# Fitting a minibinder to a DUF2299 protein

How can a small helical protein cover greasy patches on helices, strands and loops while accommodating the charges around them? That is the problem posed by this DUF2299 domain-containing protein from Thermoprotei. All structures and binding effects here are computed, not measured.

Target: MSDKKEMLTSWLLDEGFEVKKLSVTPPLKITWGIDVFTPPPMRVNIKIFQPENREDRIILLLGVGISPEHMSELSKLSDKDRLKFSSKLLARVIGVCNICSAAIQPSPITPQGISVGMTIFLSEIDEGYRPRFMEKLTMLVNVFLTVVSTFNEHFPVIPKGKGKETETTTTRM

Starting binder: QLSQLELLRMLQEAAESEDVEAAAEEVQDTLDELKEDGDLDNDEDADFALIMKVGIEAFKEWMEERQ

Co-folded model of the target and the binder:
């Protein structure tokens, strides 16, 4: 188990990722976990951990929080329009990552962010798995970009900045 | 039992409902059952429920830190 953690950590560092120790939150017991940050220019935080009650696998988790500016625009919509936005966002995320599970947070009618995760079974991870592992990390980065793009498309609140950096945040932990 | 695609379908149907508030409540009730049950008889559903639970708690901490 720790052998797989060391292997993955070594690959991440070789690829230029930043790796930090993950702190376990109260509702989830884990055997081990790390916070992974993608190299510049896009700093995306991906959490990787092994659930204590499912020791045959690890989970990769991405959280994206909605910016205050986008939250303001969402509050102006009807419940119907927020649901339509949430369903479109979810459909695009599933389309970009068909092996991911995703959930609009805290609910689809009051979206404030999205949680996206995938599972890798430890039996898949051997010395030759590094390219597949990096491919899965890339899928989560593409999910992040898709989420940001979807918000900017539907809520173009950018009169004071031409970037998407002020509108969406990645969940840190 | 409930898959990611079935949830997406439920959201799309709720958005087109004549009574959006009632349909949205039904979707939320279904989500609450998934989070509470954590069905372990199906590996795919079990991972979905786990990711939902972890994501919710991580998101709450994130929102609190923004205060």
């Amino acid at each position: 188990m720790s052998d797989k953690k060391e292997m993955l950590t070594s690959w991440l560092l070789d690829e230029g990722f930043e790796v930090k120790k993950l702190s376990v939150t109260p509702p989830l017991k884990i055997t081990w976990g790390i916070d992974v940050f993608t190299p510049p220019p896009m700093r995306v935080n991906i959490k990787i951990f092994q659930p204590e009650n499912r020791e045959d696998r690890i989970i990769l988790l991405l959280g994206v929080g909605i910016s205050p500016e986008h939250m303001s625009e969402l509050s102006k919509l009807s419940d119907k329009d927020r649901l339509k936005f949430s369903s479109k966002l979810l459909a695009r995320v599933i389309g970009v990552c068909n092996i991911c599970s995703a959930a609009i947070q805290p609910s689809p009618i009051t979206p404030q962010g999205i949680s996206v995760g995938m599972t890798i079974f430890l039996s898949e991870i051997d010395e030759g798995y590094r390219p597949r592992f990096m491919e899965k990390l890339t899928m989560l980065v593409n999910v992040f970009l898709t989420v940001v793009s979807t918000f900017n498309e539907h809520f173009p609140v950018i009169p004071k900045g031409k970037g998407k950096e002020t509108e969406t945040t990645t969940t840190r932990m | 039992q409930l898959s990611q695609l079935e949830l997406l379908r439920m959201l799309q149907e709720a958005a087109e409902s004549e009574d959006v508030e009632a349909a949205a409540e039904e979707v939320q009730d279904t989500l609450d059952e998934l989070k509470e049950d954590g069905d372990l008889d199906n590996d795919e559903d079990a991972d979905f429920a786990l990711i939902m639970k972890v994501g919710i708690e991580a998101f709450k901490e994130w929102m609190e830190e923004r205060q």

Each step makes swaps in the parent sequence, the best design so far.

## M52F and W62I

Is a colleague right that this variant binds more poorly? Yes, by prediction, so the parent stays. In binder helix 3, M52 rests on target A103 and W62 on target G65 and R172. The variant cannot be placed reliably, so contacts cannot explain the loss.

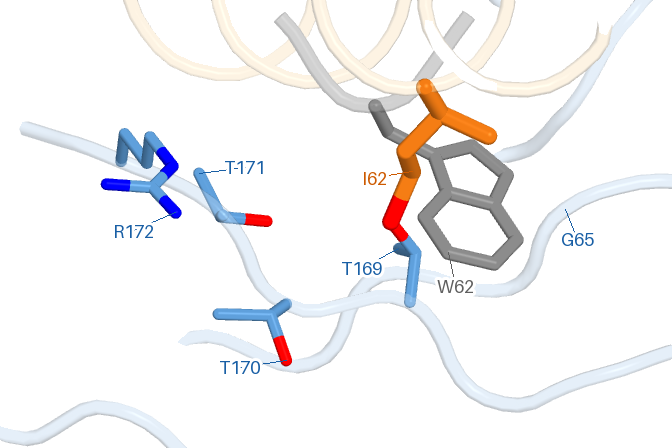
W62I near target G65 and R172, with the old side chain gray, the new one orange and target residues blue. These views use one predicted model apiece and draw its polar contacts as dashes; some don't hold up in repeat predictions, and the text doesn't count them.

## V54Y, A58M and M63F

Can I order these without worrying about losing binding? Yes, predicted binding improves, and all three are kept. Along helix 3, Y54 retains valine's contacts with target L28 and F49, trades L61 for P51, and hydrogen-bonds to the K29 backbone. M58 reaches target L28 and F49, where alanine had no steady contact. F63 covers target Q105, Q112 and G113, whereas methionine only grazed Q112. Together they plausibly bury more surface.

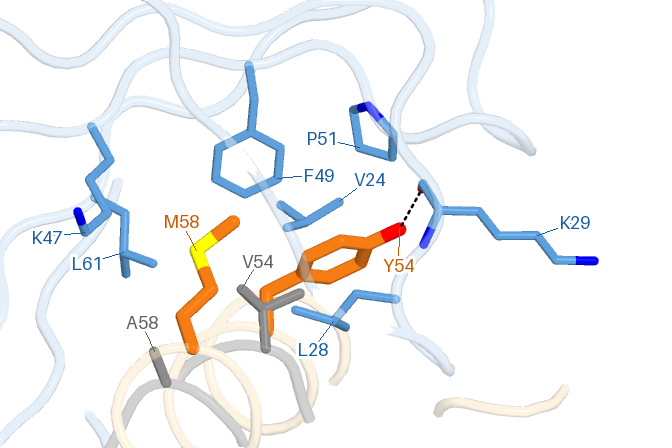
V54Y and A58M beside target L28, K29, F49 and P51.

## E21R

Is this swap positive, negative or null for affinity? Positive, the prediction says, and it joins the parent. Glutamate on helix 2 has no steady partner, while arginine forms a salt bridge with target D79. That attraction apparently outweighs the like charge of nearby target R82.

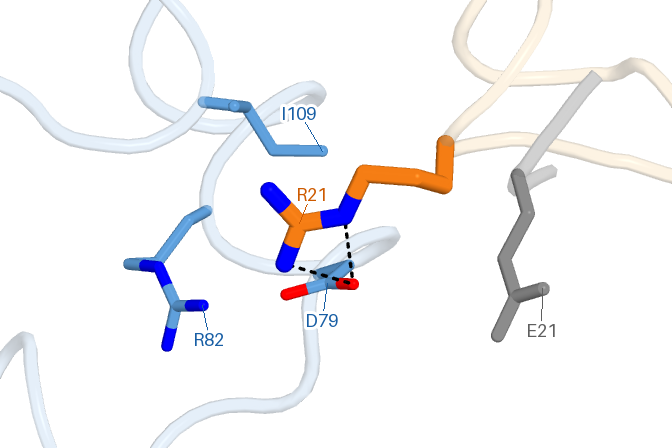
E21R with target D79, R82 and I109.

## A14V, I51H and Q67L

Does this variant gain or lose affinity? It loses predicted affinity and is dropped. V14 in helix 1 strengthens a glancing contact with target L83, but the binder's terminal L67 gives up glutamine's hydrogen bond to target Q112. In helix 3, H51 keeps isoleucine's packing on target I59, G117 and M118 and adds hydrogen bonds to S101 and T119. These may not repay the cost of burying a polar ring.

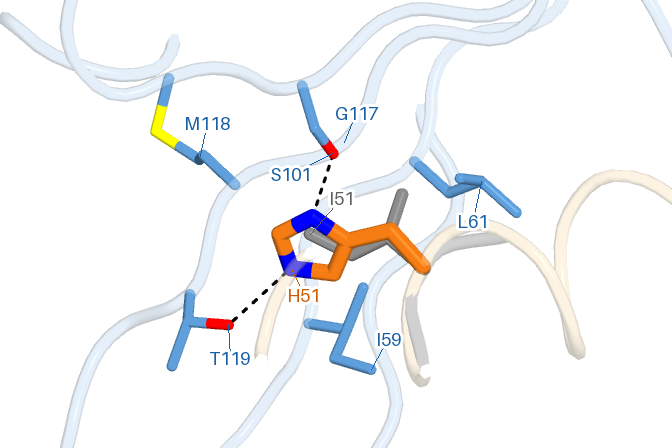
I51H among target I59, S101, G117, M118 and T119.

## V20P and F48M

Do these undermine what the parent does well? No, they build on its modelled binding and carry forward. P20 keeps valine's contact with target K80 but leaves D79, and proline often suits the start of a helix, here helix 2. In helix 3, flexible M48 moves from phenylalanine's partner, target S101, to A102 and A103. Either could help.

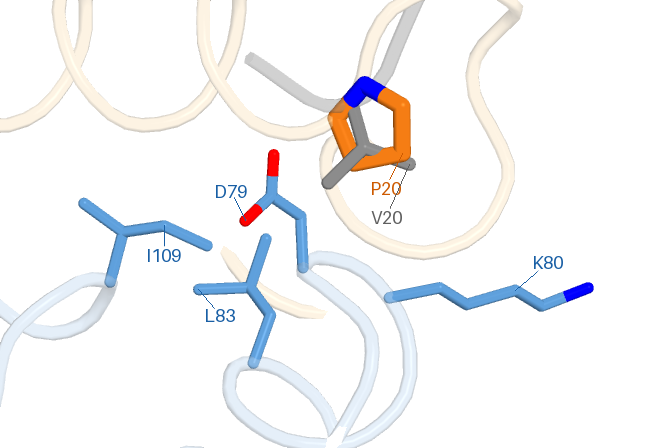
V20P near target D79 and K80.

## K35A and M52F

Would these hurt the binder's grip? No, the computed grip improves, and both are retained. Position 35 in helix 2 has no steady contact either way. Methionine 52 packs on target A103 and makes a backbone hydrogen bond to Q105, whereas F52 spreads across target S101, A102 and A103. A flat ring plausibly suits these small residues, and the earlier loss with M52F may reflect W62I or the different parent.

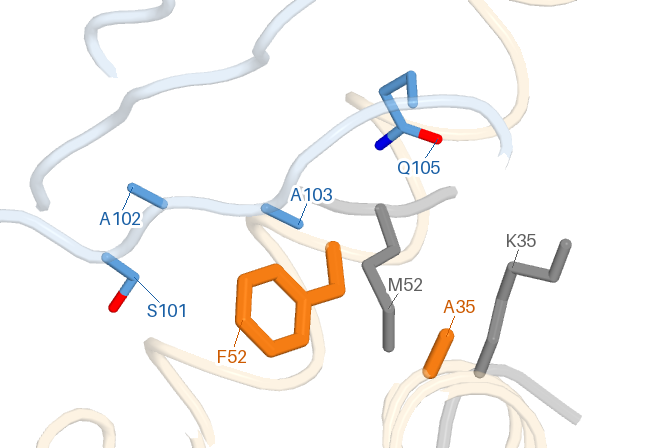
M52F and K35A, with target S101, A102 and A103.

## Q4H

Is my colleague correct to expect poorer binding here? Yes, predicted binding falls, and the swap is discarded. Glutamine in helix 1 packs on target I94, S101 and A102 and hydrogen-bonds to the A102 backbone. Histidine bonds to S101 instead and leaves A102 altogether, suggesting a poorer fit.

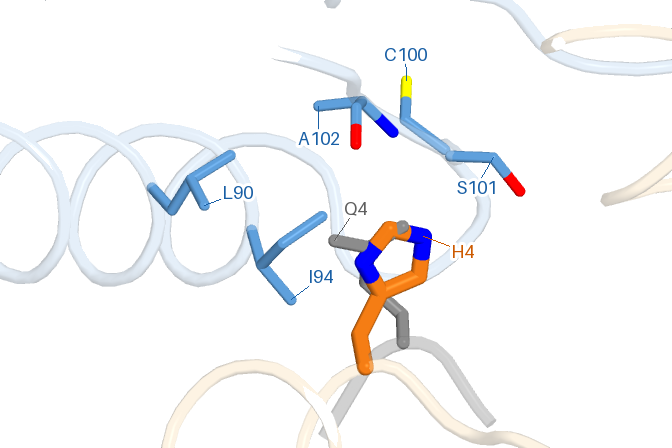
Q4H beside target I94, S101 and A102.

## M48I, F52L and F59D

Could I order this trio and keep the binding? No, it is expected to drop, so the parent stands. In helix 3, position 48 only brushes target S101 either way, and L52 retains just A103 of phenylalanine's three partners. D59 exchanges ring packing on target Q105, Q112 and G113 for a hydrogen bond to S115, probably poor compensation for the lost cover.

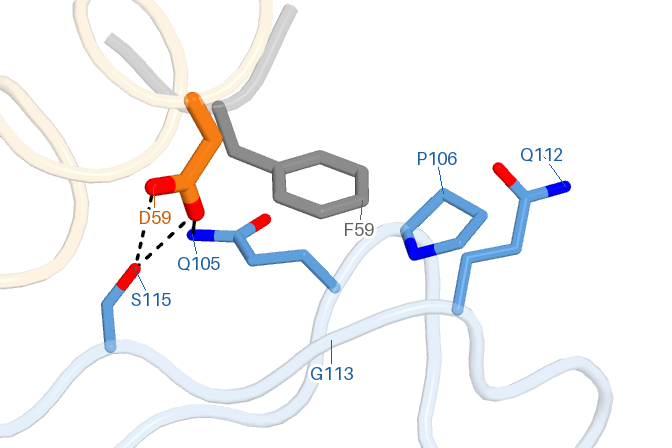
F59D near target Q105, Q112, G113 and S115.

## L11E and Y54R

How would you rate this pair for affinity? Strongly negative in the model, so neither is kept. L11 in helix 1 packs on target P108, while Y54 covers target L28, I30, F49 and P51. The variant has no trustworthy pose, but placing charges against two nonpolar patches is a plausible cause.

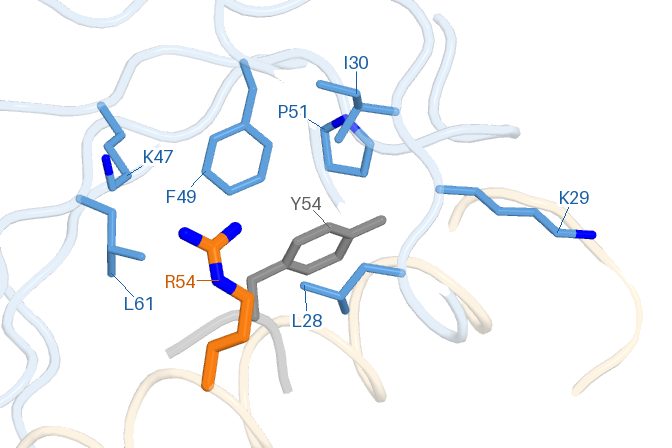
Y54R, laid onto the parent's pose, with target L28, I30, F49 and P51.

## Q4H and E16G

Could you tell me whether affinity rises or falls? It is predicted to fall sharply, leaving the parent unchanged. H4 again abandons target A102, now bonding to the C100 backbone. G16 erases glutamate's salt bridges with target K80 and K84 and may loosen helix 1. Since Q4H alone costs less, E16G probably adds to the damage.

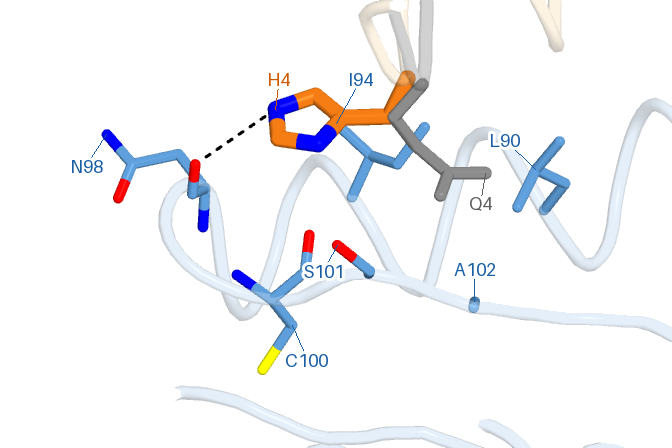
Q4H with target I94, C100 and A102.

## A46L and D47W

Do these swaps undercut the parent? Yes, modelled binding suffers greatly, and both are set aside. In helix 3, L46 reaches target R54, where alanine only skimmed R57. W47 packs on target I59 and T119 but sacrifices aspartate's salt bridge to R57 and hydrogen bond to T119. Bulk seems no substitute for that polar pairing.

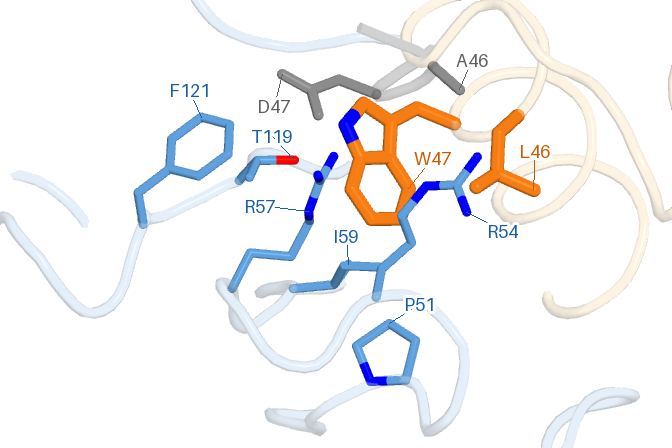
D47W and A46L near target R54, R57, I59 and T119.

## A15F and A24V

Would this pair weaken the hold on the target? Yes, markedly by prediction, so it is rejected. Both alanines, on helices 1 and 2, rest against target L83. F15 extends to target K80 and K84, and V24 to P108 and I109, but binder E16 loses both salt bridges. The larger side chains may crowd this close fit.

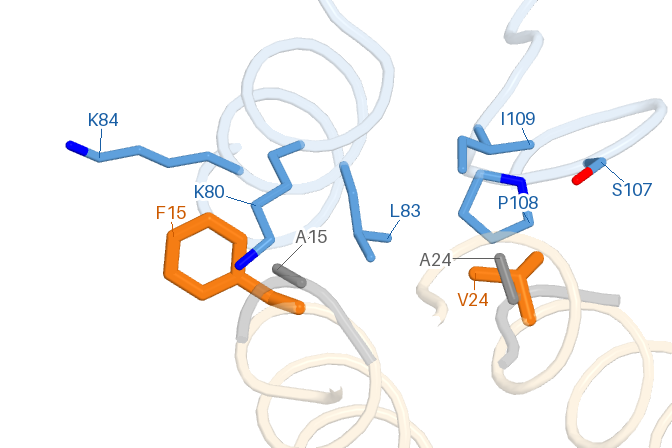
A15F and A24V around target K80, L83, K84, P108 and I109.

## Q4Y and D45T

Does this variant bind more poorly, as a colleague suspects? No, predicted binding is comparable, and the parent remains. Position 45 in helix 3 has no steady contact before or after. Y4 loses glutamine's hydrogen bond but, unlike histidine, preserves packing on target I94, S101 and A102. That coverage may matter more than the bond.

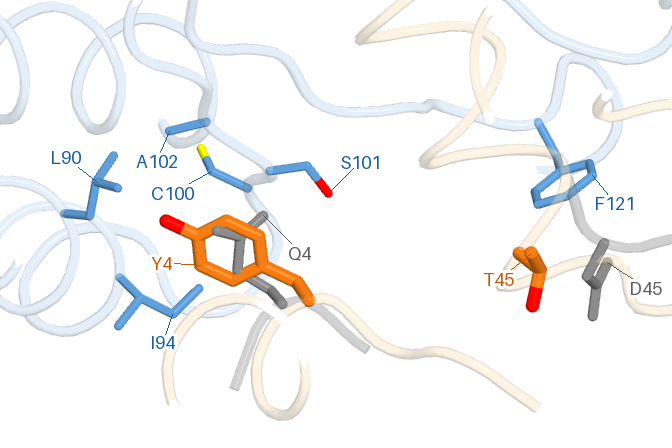
Q4Y and D45T, with target I94, S101, A102 and F121.

## G38D and L50F

Are these safe to order? No, computed binding declines, and they go no further. D38 in helix 2 loses glycine's backbone hydrogen bond to target R54. In helix 3, F50 adds target I59 to leucine's contact with R54, but neighbouring binder I51 loses target I59 and M118. The ring may displace useful packing.

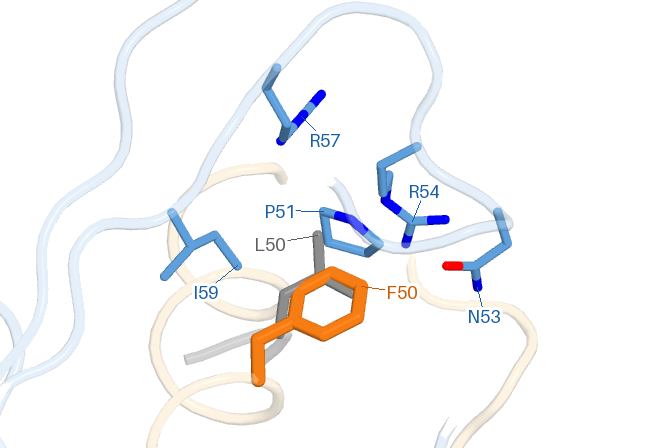
L50F beside target R54 and I59.

## A24L and I51L

Would you call these positive, negative or null? Very negative for predicted affinity, so the parent is retained. L24 shifts from alanine's partner, target L83, to P108 and I109. L51 keeps target S101 and G117 but loses isoleucine's contacts with I59 and M118. Shape seems to matter as well as greasiness, though the blame cannot be divided.

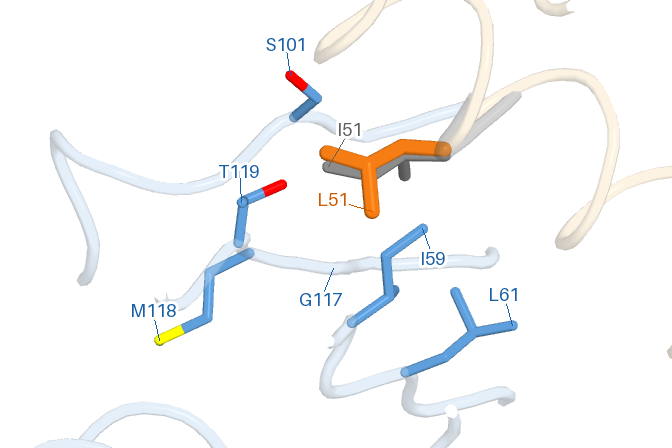
I51L among target I59, S101, G117 and M118.

## L11I and E61H

Is affinity gained or lost here? Gained, according to the model, and both swaps are adopted. I11 adds target S87 to leucine's contact with P108, while binder L7 and L8 pick up target L90. In helix 3, H61 packs on target M173, where glutamate merely grazed T25. Snugger packing at either site could explain the gain.

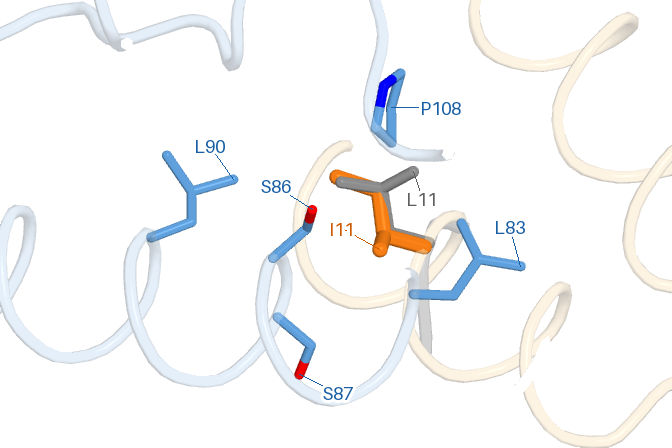
L11I near target S87, L90 and P108.

## What the target wants

The best design, predicted to bind far better than the start, is: QLSQLELLRMIQEAAESEDPRAAAEEVQDTLDELAEDGDLDNDEDADMALIFKYGIEMFKHWFEERQ

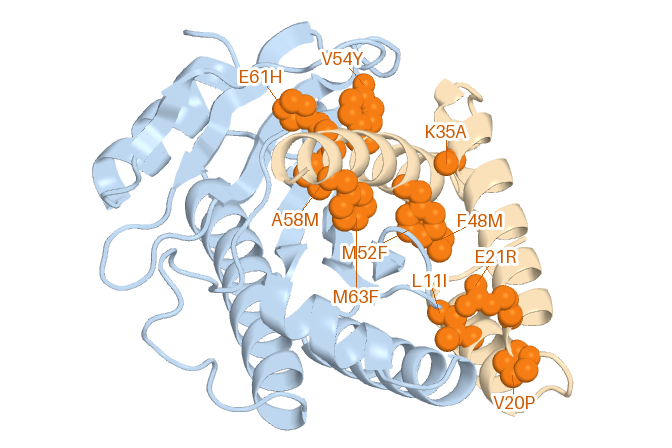
The final complex, with the target pale blue, the binder pale orange and changed side chains as orange spheres.

The predictions favor a broad nonpolar face on binder helix 3: I51 against target I59 and M118, F52 over target S101 to A103, and Y54 on target L28, I30, F49 and P51. Binder M58, F59, H61, W62 and F63 extend that cover. On helix 1, they favor aliphatic L8 and I11 near target S87, and a residue at position 4 that reaches target A102, such as glutamine or tyrosine.

Around this packing, they favor complementary charges: binder E16 with target K80 and K84, R21 with target D79, and D47 with target R57. They lean against charges at binder positions 11, 54 and 59, extra bulk at 15 and 24, and replacing G38 or I51, although those lessons come from combined swaps. Histidine at position 4 lowers predicted binding even on its own.